# Side-chain substitutions in a nanobody against a NUDIX protein

The site on this NUDIX domain-containing protein from Carnobacteriaceae poses a mixed chemical problem. Leucines and a proline offer nonpolar surface, but acidic and basic side chains lie among them, and a stretch of strand presents polar backbone. A binder has to cover the hydrocarbon without stranding the polar groups.

Target sequence: MNVILTNMCMIQDTYTKQVLVQNRVKTWTGLAFPGGHVEPFESMHDSVVREVKEETGLDISDVVLCGVKDYVDKKGNLQVVLCYKTSSFSGELVQNEQEGQVSWMNLEHLTLENTPRGFLDMLPLFLSKKTECHYTLNGEHILY

Starting nanobody (VHH): EVQLVESGGGLVQAGGSLRLSCVASGITLSTNAKAWYRQPPGNERDWVATIVDDVTLYADSVKGRFTVSRDNAKNTLYLQMNSLEPEDTATYYCWDSRFDIWGQGTLVTVSS

All structures and binding effects here are computed, and none is measured. Residues are numbered sequentially along each chain, without an antibody numbering scheme. Each mutant is compared with the parent sequence, meaning the best design up to that point.

## Isoleucine in place of Leu57

With isoleucine in place of the binder's Leu57, the predicted hold on the target loosens sharply. Both isomers pack against the target's Glu108 from this CDR2 position, and the binder's Asn32 even gains a hydrogen bond to the target's His141. The contacts do not explain the loss, though branching closer to the backbone may fit poorly here.

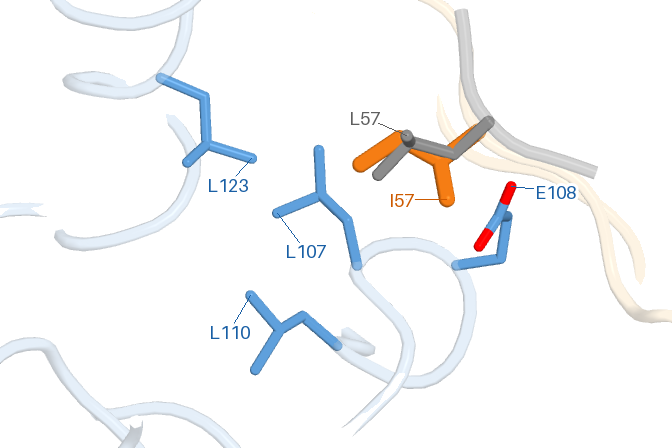
Isoleucine in place of Leu57 near the target's Leu107, Glu108, Leu110 and Leu123, with the old side chain gray, the new one orange and target residues blue. These views use one predicted model apiece and draw its polar contacts as dashes; the description keeps to bonds found in a majority of the models.

## Threonine in place of Leu57

From what the model says, threonine in place of Leu57 likely diminishes binding. It still rests against the target's Glu108, but is shorter and more polar, so it plausibly covers less nonpolar surface. Why it costs less than isoleucine is unclear.

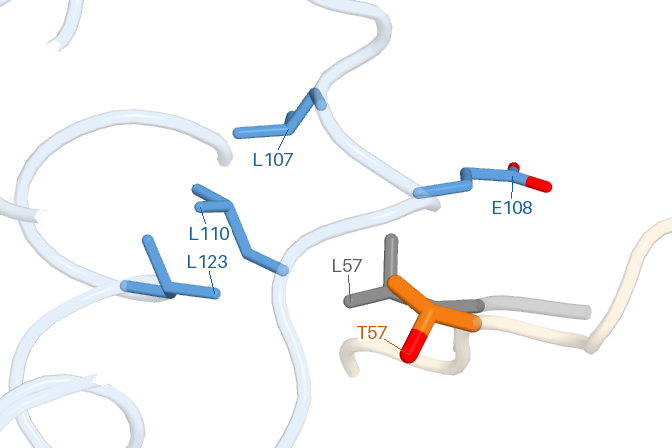
Threonine in place of Leu57, with the target's Leu107, Glu108, Leu110 and Leu123.

## Isoleucine in place of Ala33

Predicted binding with isoleucine in place of Ala33 is weaker than the parent's. This CDR1 alanine makes a backbone hydrogen bond to the target's Asp121. Isoleucine packs against the target's Leu112, Leu120 and Asp121, but the hydrogen bond disappears and the binder's Val52 loses touch with Leu120. The extra bulk seems to displace useful contacts.

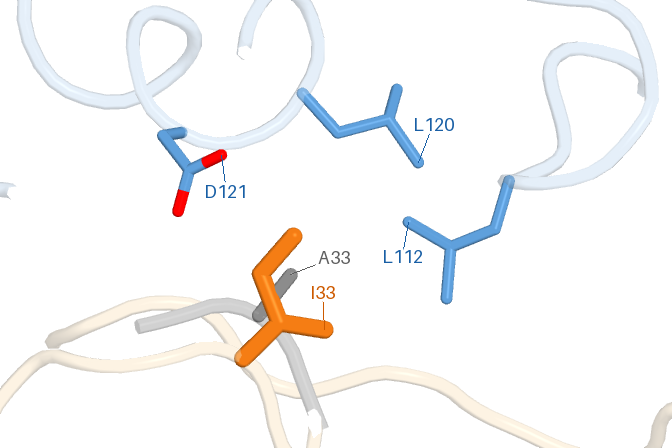
Isoleucine in place of Ala33, with the target's Leu112, Leu120 and Asp121.

## Aspartate in place of Ser97

With aspartate in place of Ser97, the modelled grip tightens. The CDR3 serine only grazes the target's Arg117 and Asp121. Aspartate forms a salt bridge and a backbone hydrogen bond with Arg117 and packs against Leu112, while the binder's Asp53 and Val55 gain packing on the target's Pro124 and Leu123, respectively.

These gains apparently outweigh the nearby like charge of Asp121 and the loss of packing between the binder's Arg98 and the target's Glu140. This mutant becomes the parent sequence.

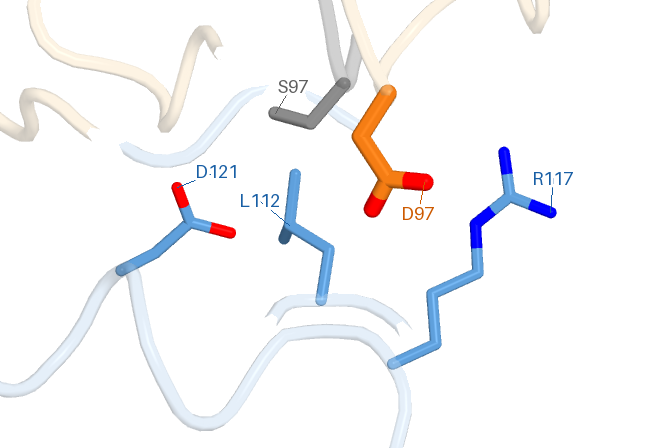
Aspartate in place of Ser97, with the target's Leu112, Arg117 and Asp121.

## Alanine in place of Leu57

The model suggests that alanine in place of Leu57 greatly diminishes binding. The mutant cannot be placed reliably on the target, so its contacts are unknown. A methyl group is probably too short to replace leucine's packing against the target's Glu108.

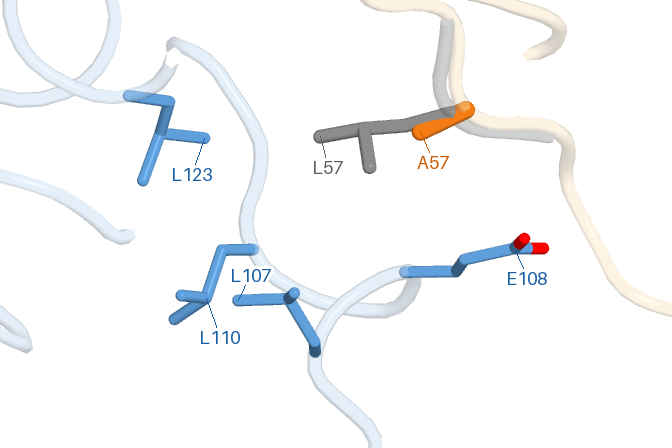
Alanine in place of Leu57, with the target's Leu107, Glu108, Leu110 and Leu123.

## Glycine in place of Ala33

Expected binding with glycine in place of Ala33 falls far below the parent's. The backbone hydrogen bond to the target's Asp121 survives, but the packing that alanine makes on Leu112 in this parent is gone. Glycine may also make the loop floppier. Together with the isoleucine result, this suggests room for a methyl group and little more.

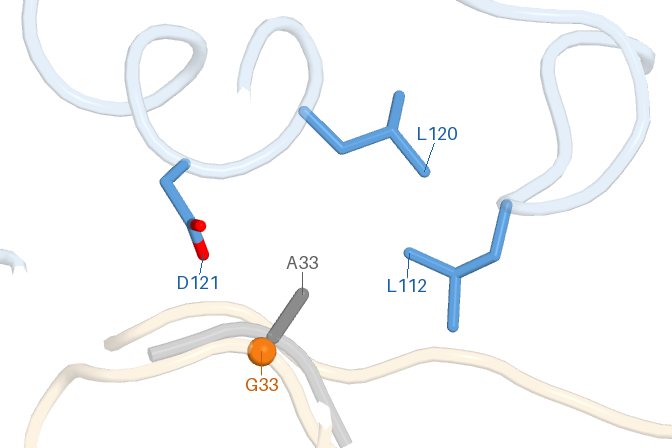
Glycine in place of Ala33, with the target's Leu112, Leu120 and Asp121.

## Glutamate in place of Asp100

With glutamate in place of Asp100, the computed hold tightens. Neither CDR3 acid touches the target consistently. Elsewhere, the binder's Tyr58 loses a backbone hydrogen bond to the target's Glu108, and its Trp95 loses packing on the target's Leu112. The contacts leave the gain unexplained. Glu100 joins Asp97 in the parent sequence.

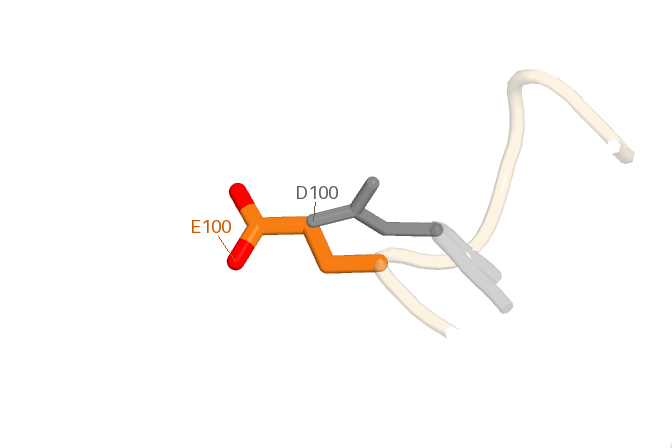
Glutamate in place of Asp100, with no target residue close enough to be drawn.

## Isoleucine in place of Asn32

According to the model, isoleucine in place of Asn32 likely weakens binding. The CDR1 asparagine packs against the target's Glu140 and His141 and hydrogen bonds to both the backbone and side chain of His141. Isoleucine only packs against the target's Asp121. Losing an amide that pairs with the strand is the likely cost.

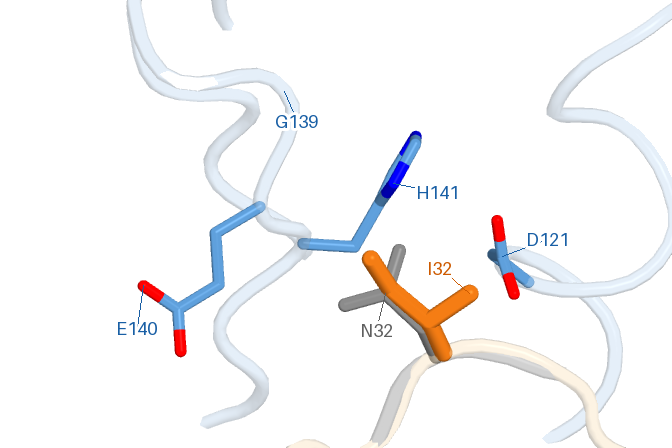
Isoleucine in place of Asn32, with the target's Asp121, Gly139, Glu140 and His141.

## Tyrosine in place of Leu57

With tyrosine in place of Leu57, predicted binding is far poorer than the parent's. No dependable arrangement of the complex emerges. A rigid ring may be unable to reproduce leucine's fit against the target's Glu108. Smaller, larger and isomeric replacements all fare worse, which points to a need for leucine's particular shape.

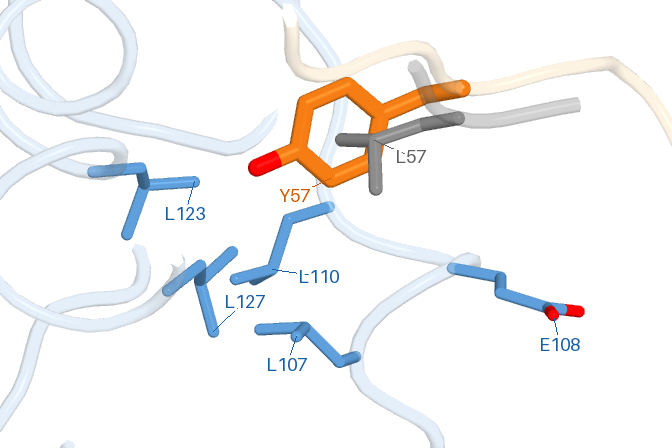
Tyrosine in place of Leu57, with the target's Leu107, Glu108, Leu110, Leu123 and Leu127.

## Proline, phenylalanine and lysine in place of Thr56, Leu57 and Arg98

With proline in place of Thr56, phenylalanine in place of Leu57 and lysine in place of Arg98, the modelled hold loosens drastically. In the parent, Thr56 skims the target's Glu108, Leu57 packs against it, and Arg98 lies against the target's Glu140. The mutant's placement is too uncertain to read contacts from. Losing Leu57 is a reasonable suspect, but the three effects cannot be separated.

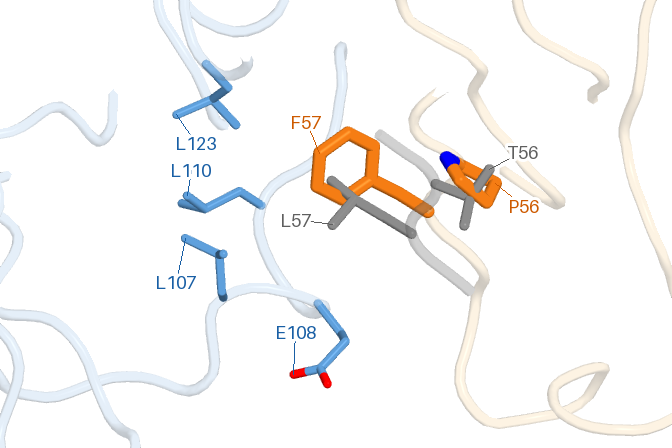
Phenylalanine in place of Leu57 and proline in place of Thr56, with the target's Leu107, Glu108, Leu110 and Leu123.

## Arginine in place of Thr50

From what the model says, arginine in place of Thr50 likely diminishes binding severely. The CDR2 threonine hardly reaches the target's Leu120, whereas arginine packs against it and hydrogen bonds to the backbone of Leu110. The binder's Trp47 and Arg98 also gain contacts, although Val55 loses the target's Leu123. Burying a charge among leucines may cost more than the new contacts return.

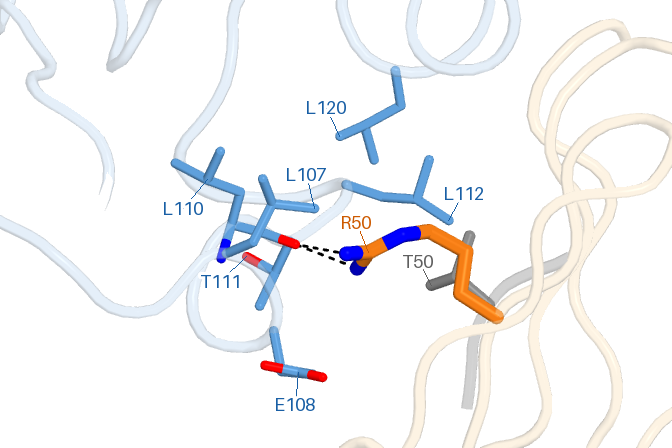
Arginine in place of Thr50, with the target's Leu107, Glu108, Leu110, Thr111, Leu112 and Leu120.

## Asparagine in place of Asp54

Computed binding with asparagine in place of Asp54 is weaker than the parent's. The CDR2 aspartate hydrogen bonds to the target's Ser128, which asparagine merely brushes. The binder's neighboring Asp53 also loses its salt bridge to the target's Lys130. The carboxylate, a stronger acceptor than an amide, may hold this turn in position for both interactions.

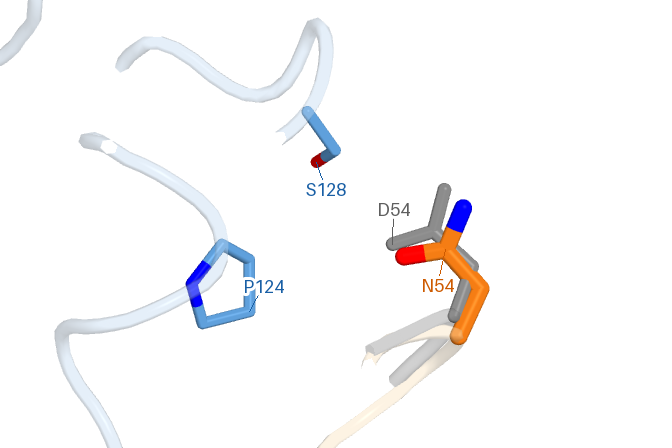
Asparagine in place of Asp54, with the target's Pro124 and Ser128.

## Valine, isoleucine and phenylalanine in place of Asn32, Val52 and Leu57

With valine in place of Asn32, isoleucine in place of Val52 and phenylalanine in place of Leu57, the predicted grip slackens greatly. Val32 gives up the hydrogen bonds to the target's His141, while Ile52 keeps valine's packing on the target's Leu120, Asp121 and Pro124.

Phe57 reaches the target's Leu107, Leu123 and Leu127 as well as Glu108, but the binder's Val55 and Lys63 lose packing on Leu123 and Glu108, respectively. The ring may crowd its neighbors, though no single substitution can be blamed.

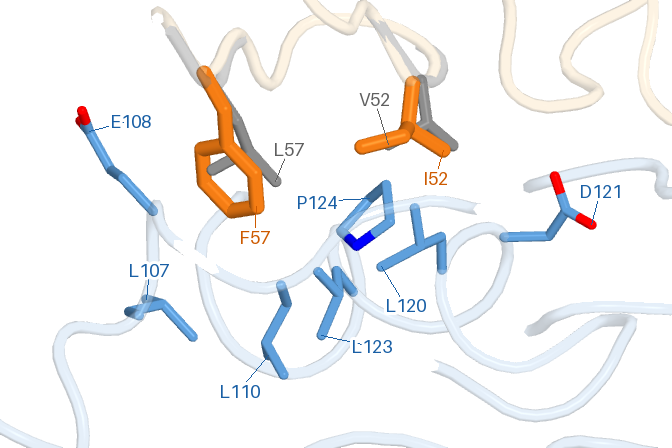
Phenylalanine in place of Leu57 and isoleucine in place of Val52, with the target's Leu107, Glu108, Leu110, Leu120, Asp121, Leu123 and Pro124.

## Valine, arginine and isoleucine in place of Asn32, Lys34 and Val52

The model indicates that valine in place of Asn32, arginine in place of Lys34 and isoleucine in place of Val52 together likely cut binding sharply. Position 34 has no lasting target contact with either residue, and Ile52 keeps valine's partners. Val32 again lacks the hydrogen bonds to the target's His141, and the binder's Val55 again loses the target's Leu123, this time with Leu57 intact. The missing amide is a plausible contributor, but is not isolated here.

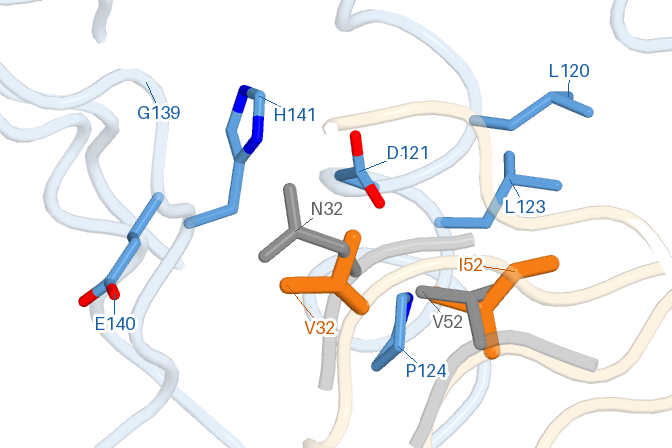
Isoleucine in place of Val52 and valine in place of Asn32, with the target's Leu120, Asp121, Leu123, Pro124, Gly139, Glu140 and His141.

## Asparagine, isoleucine and leucine in place of Thr31, Thr50 and Tyr58

With asparagine in place of Thr31, isoleucine in place of Thr50 and leucine in place of Tyr58, predicted binding is stronger than the parent's. Asn31 keeps threonine's packing on the target's Leu143 and moves the hydrogen bond from the backbone of His141 to that of Leu143. Ile50 packs against the target's Thr111 and Leu120, where threonine only grazes Leu120. Leu58, like tyrosine, scarcely meets the target's Glu108. The binder's Arg98 gains a hydrogen bond to the target's Asn138.

Uncharged filling at position 50 is an attractive explanation, but the credit belongs to the set. All three substitutions enter the parent sequence.

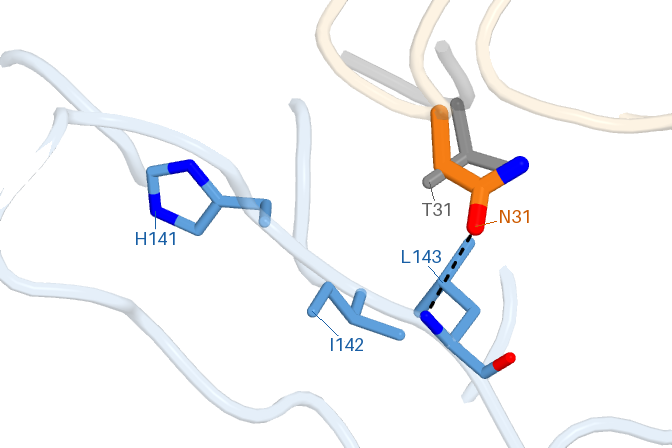
Asparagine in place of Thr31, with the target's His141, Ile142 and Leu143.

## Phenylalanine, serine and proline in place of Ile50, Asp54 and Asp97

With phenylalanine in place of Ile50, serine in place of Asp54 and proline in place of Asp97, the computed hold loosens steeply. The model finds no trustworthy complex. The ring may overfill the space by the target's Thr111 and Leu120, serine removes the carboxylate that bonds to Ser128, and proline offers neither a charge nor a backbone NH near Arg117. Any of these could contribute.

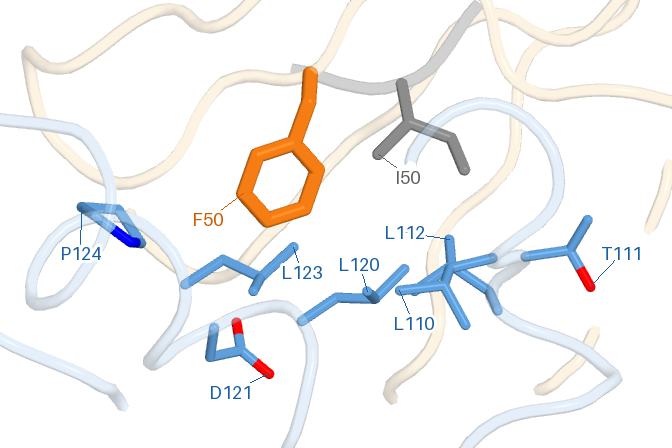
Phenylalanine in place of Ile50, with the target's Leu110, Thr111, Leu112, Leu120, Asp121, Leu123 and Pro124.

## Aspartate in place of Glu100

From what the model says, aspartate in place of Glu100 likely diminishes binding by a wide margin. In the current parent, Glu100 packs against the target's Arg117 and forms a salt bridge with it. Aspartate, one methylene shorter, makes no stable contact, and the binder's Asp97 loses both its backbone hydrogen bond to Arg117 and its packing on the target's Leu112. Reach appears to matter, and might underlie the earlier gain with glutamate, although no bridge is evident at that stage.

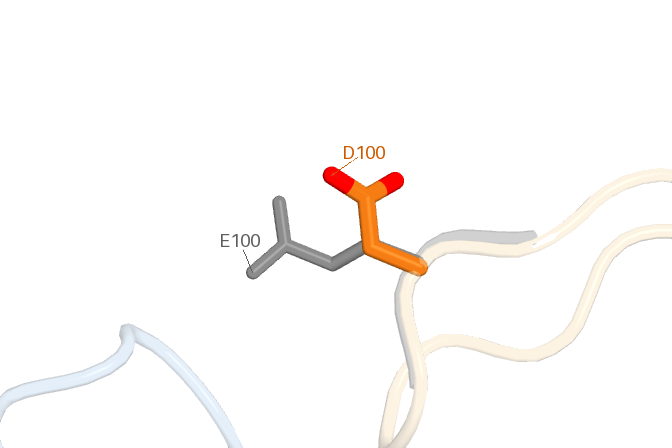
Aspartate in place of Glu100, with the old binder laid onto the new pose and no target residue close enough to be drawn.

## Tyrosine in place of Ser30

Modelled binding with tyrosine in place of Ser30 falls below the parent's. Tyrosine keeps this CDR1 position's packing on the target's Glu140 and adds a hydrogen bond to it. However, the binder's Asn32 loses its packing on Glu140 and its hydrogen bonds to the target's backbone at Gly139 and His141. The ring seems to gain its bond at the expense of a more valuable neighbor.

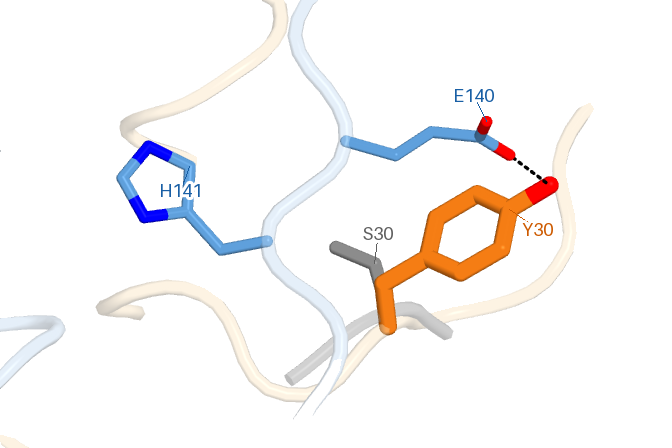
Tyrosine in place of Ser30, with the target's Glu140 and His141.

## The final design

The best design carries asparagine in place of Thr31, isoleucine in place of Thr50, leucine in place of Tyr58, aspartate in place of Ser97 and glutamate in place of Asp100. It is predicted to bind far better than the starting nanobody, and its interface is modelled with confidence.

Final sequence: EVQLVESGGGLVQAGGSLRLSCVASGITLSNNAKAWYRQPPGNERDWVAIIVDDVTLLADSVKGRFTVSRDNAKNTLYLQMNSLEPEDTATYYCWDDRFEIWGQGTLVTVSS

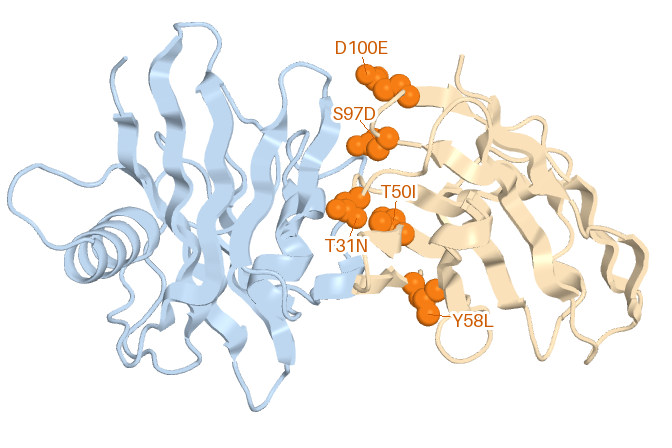
The whole final complex, with the target pale blue, the binder pale orange and side chains that differ from the start as orange spheres.

## What this target wants from a binder

The predictions favor closely fitted aliphatic side chains over the target's helices. The binder's Ile50, Val52 and Val55 cover the patch formed by Leu120, Leu123, Pro124 and Leu127. Position 57 prefers leucine, against the target's Leu107 and Glu108, and position 33 prefers alanine, with its backbone bonded to the target's Asp121.

Along the target's Asn138 to Leu143, the modelled interface relies on polar partners: Asn32 and Asn31 for backbone hydrogen bonds, a small Ser30 beside them, and Arg98 for the target's Asn138 and Glu140. Acids suit the other polar sites, with Asp97 and the longer Glu100 at the target's Arg117, Asp53 at its Lys130 and Asp54 at its Ser128. The framework's Tyr37, Trp47, Asp60 and Lys63 add contacts with the target's Glu113, Thr111, His109 and Glu108, respectively, though none is varied here.

The predictions disfavor replacing Leu57, resizing Ala33, making position 32 nonpolar, neutralizing Asp54, shortening Glu100, and putting arginine at position 50 or tyrosine at position 30. Bulkier side chains that add contacts of their own often fare worse here when a neighbor loses its contacts in exchange.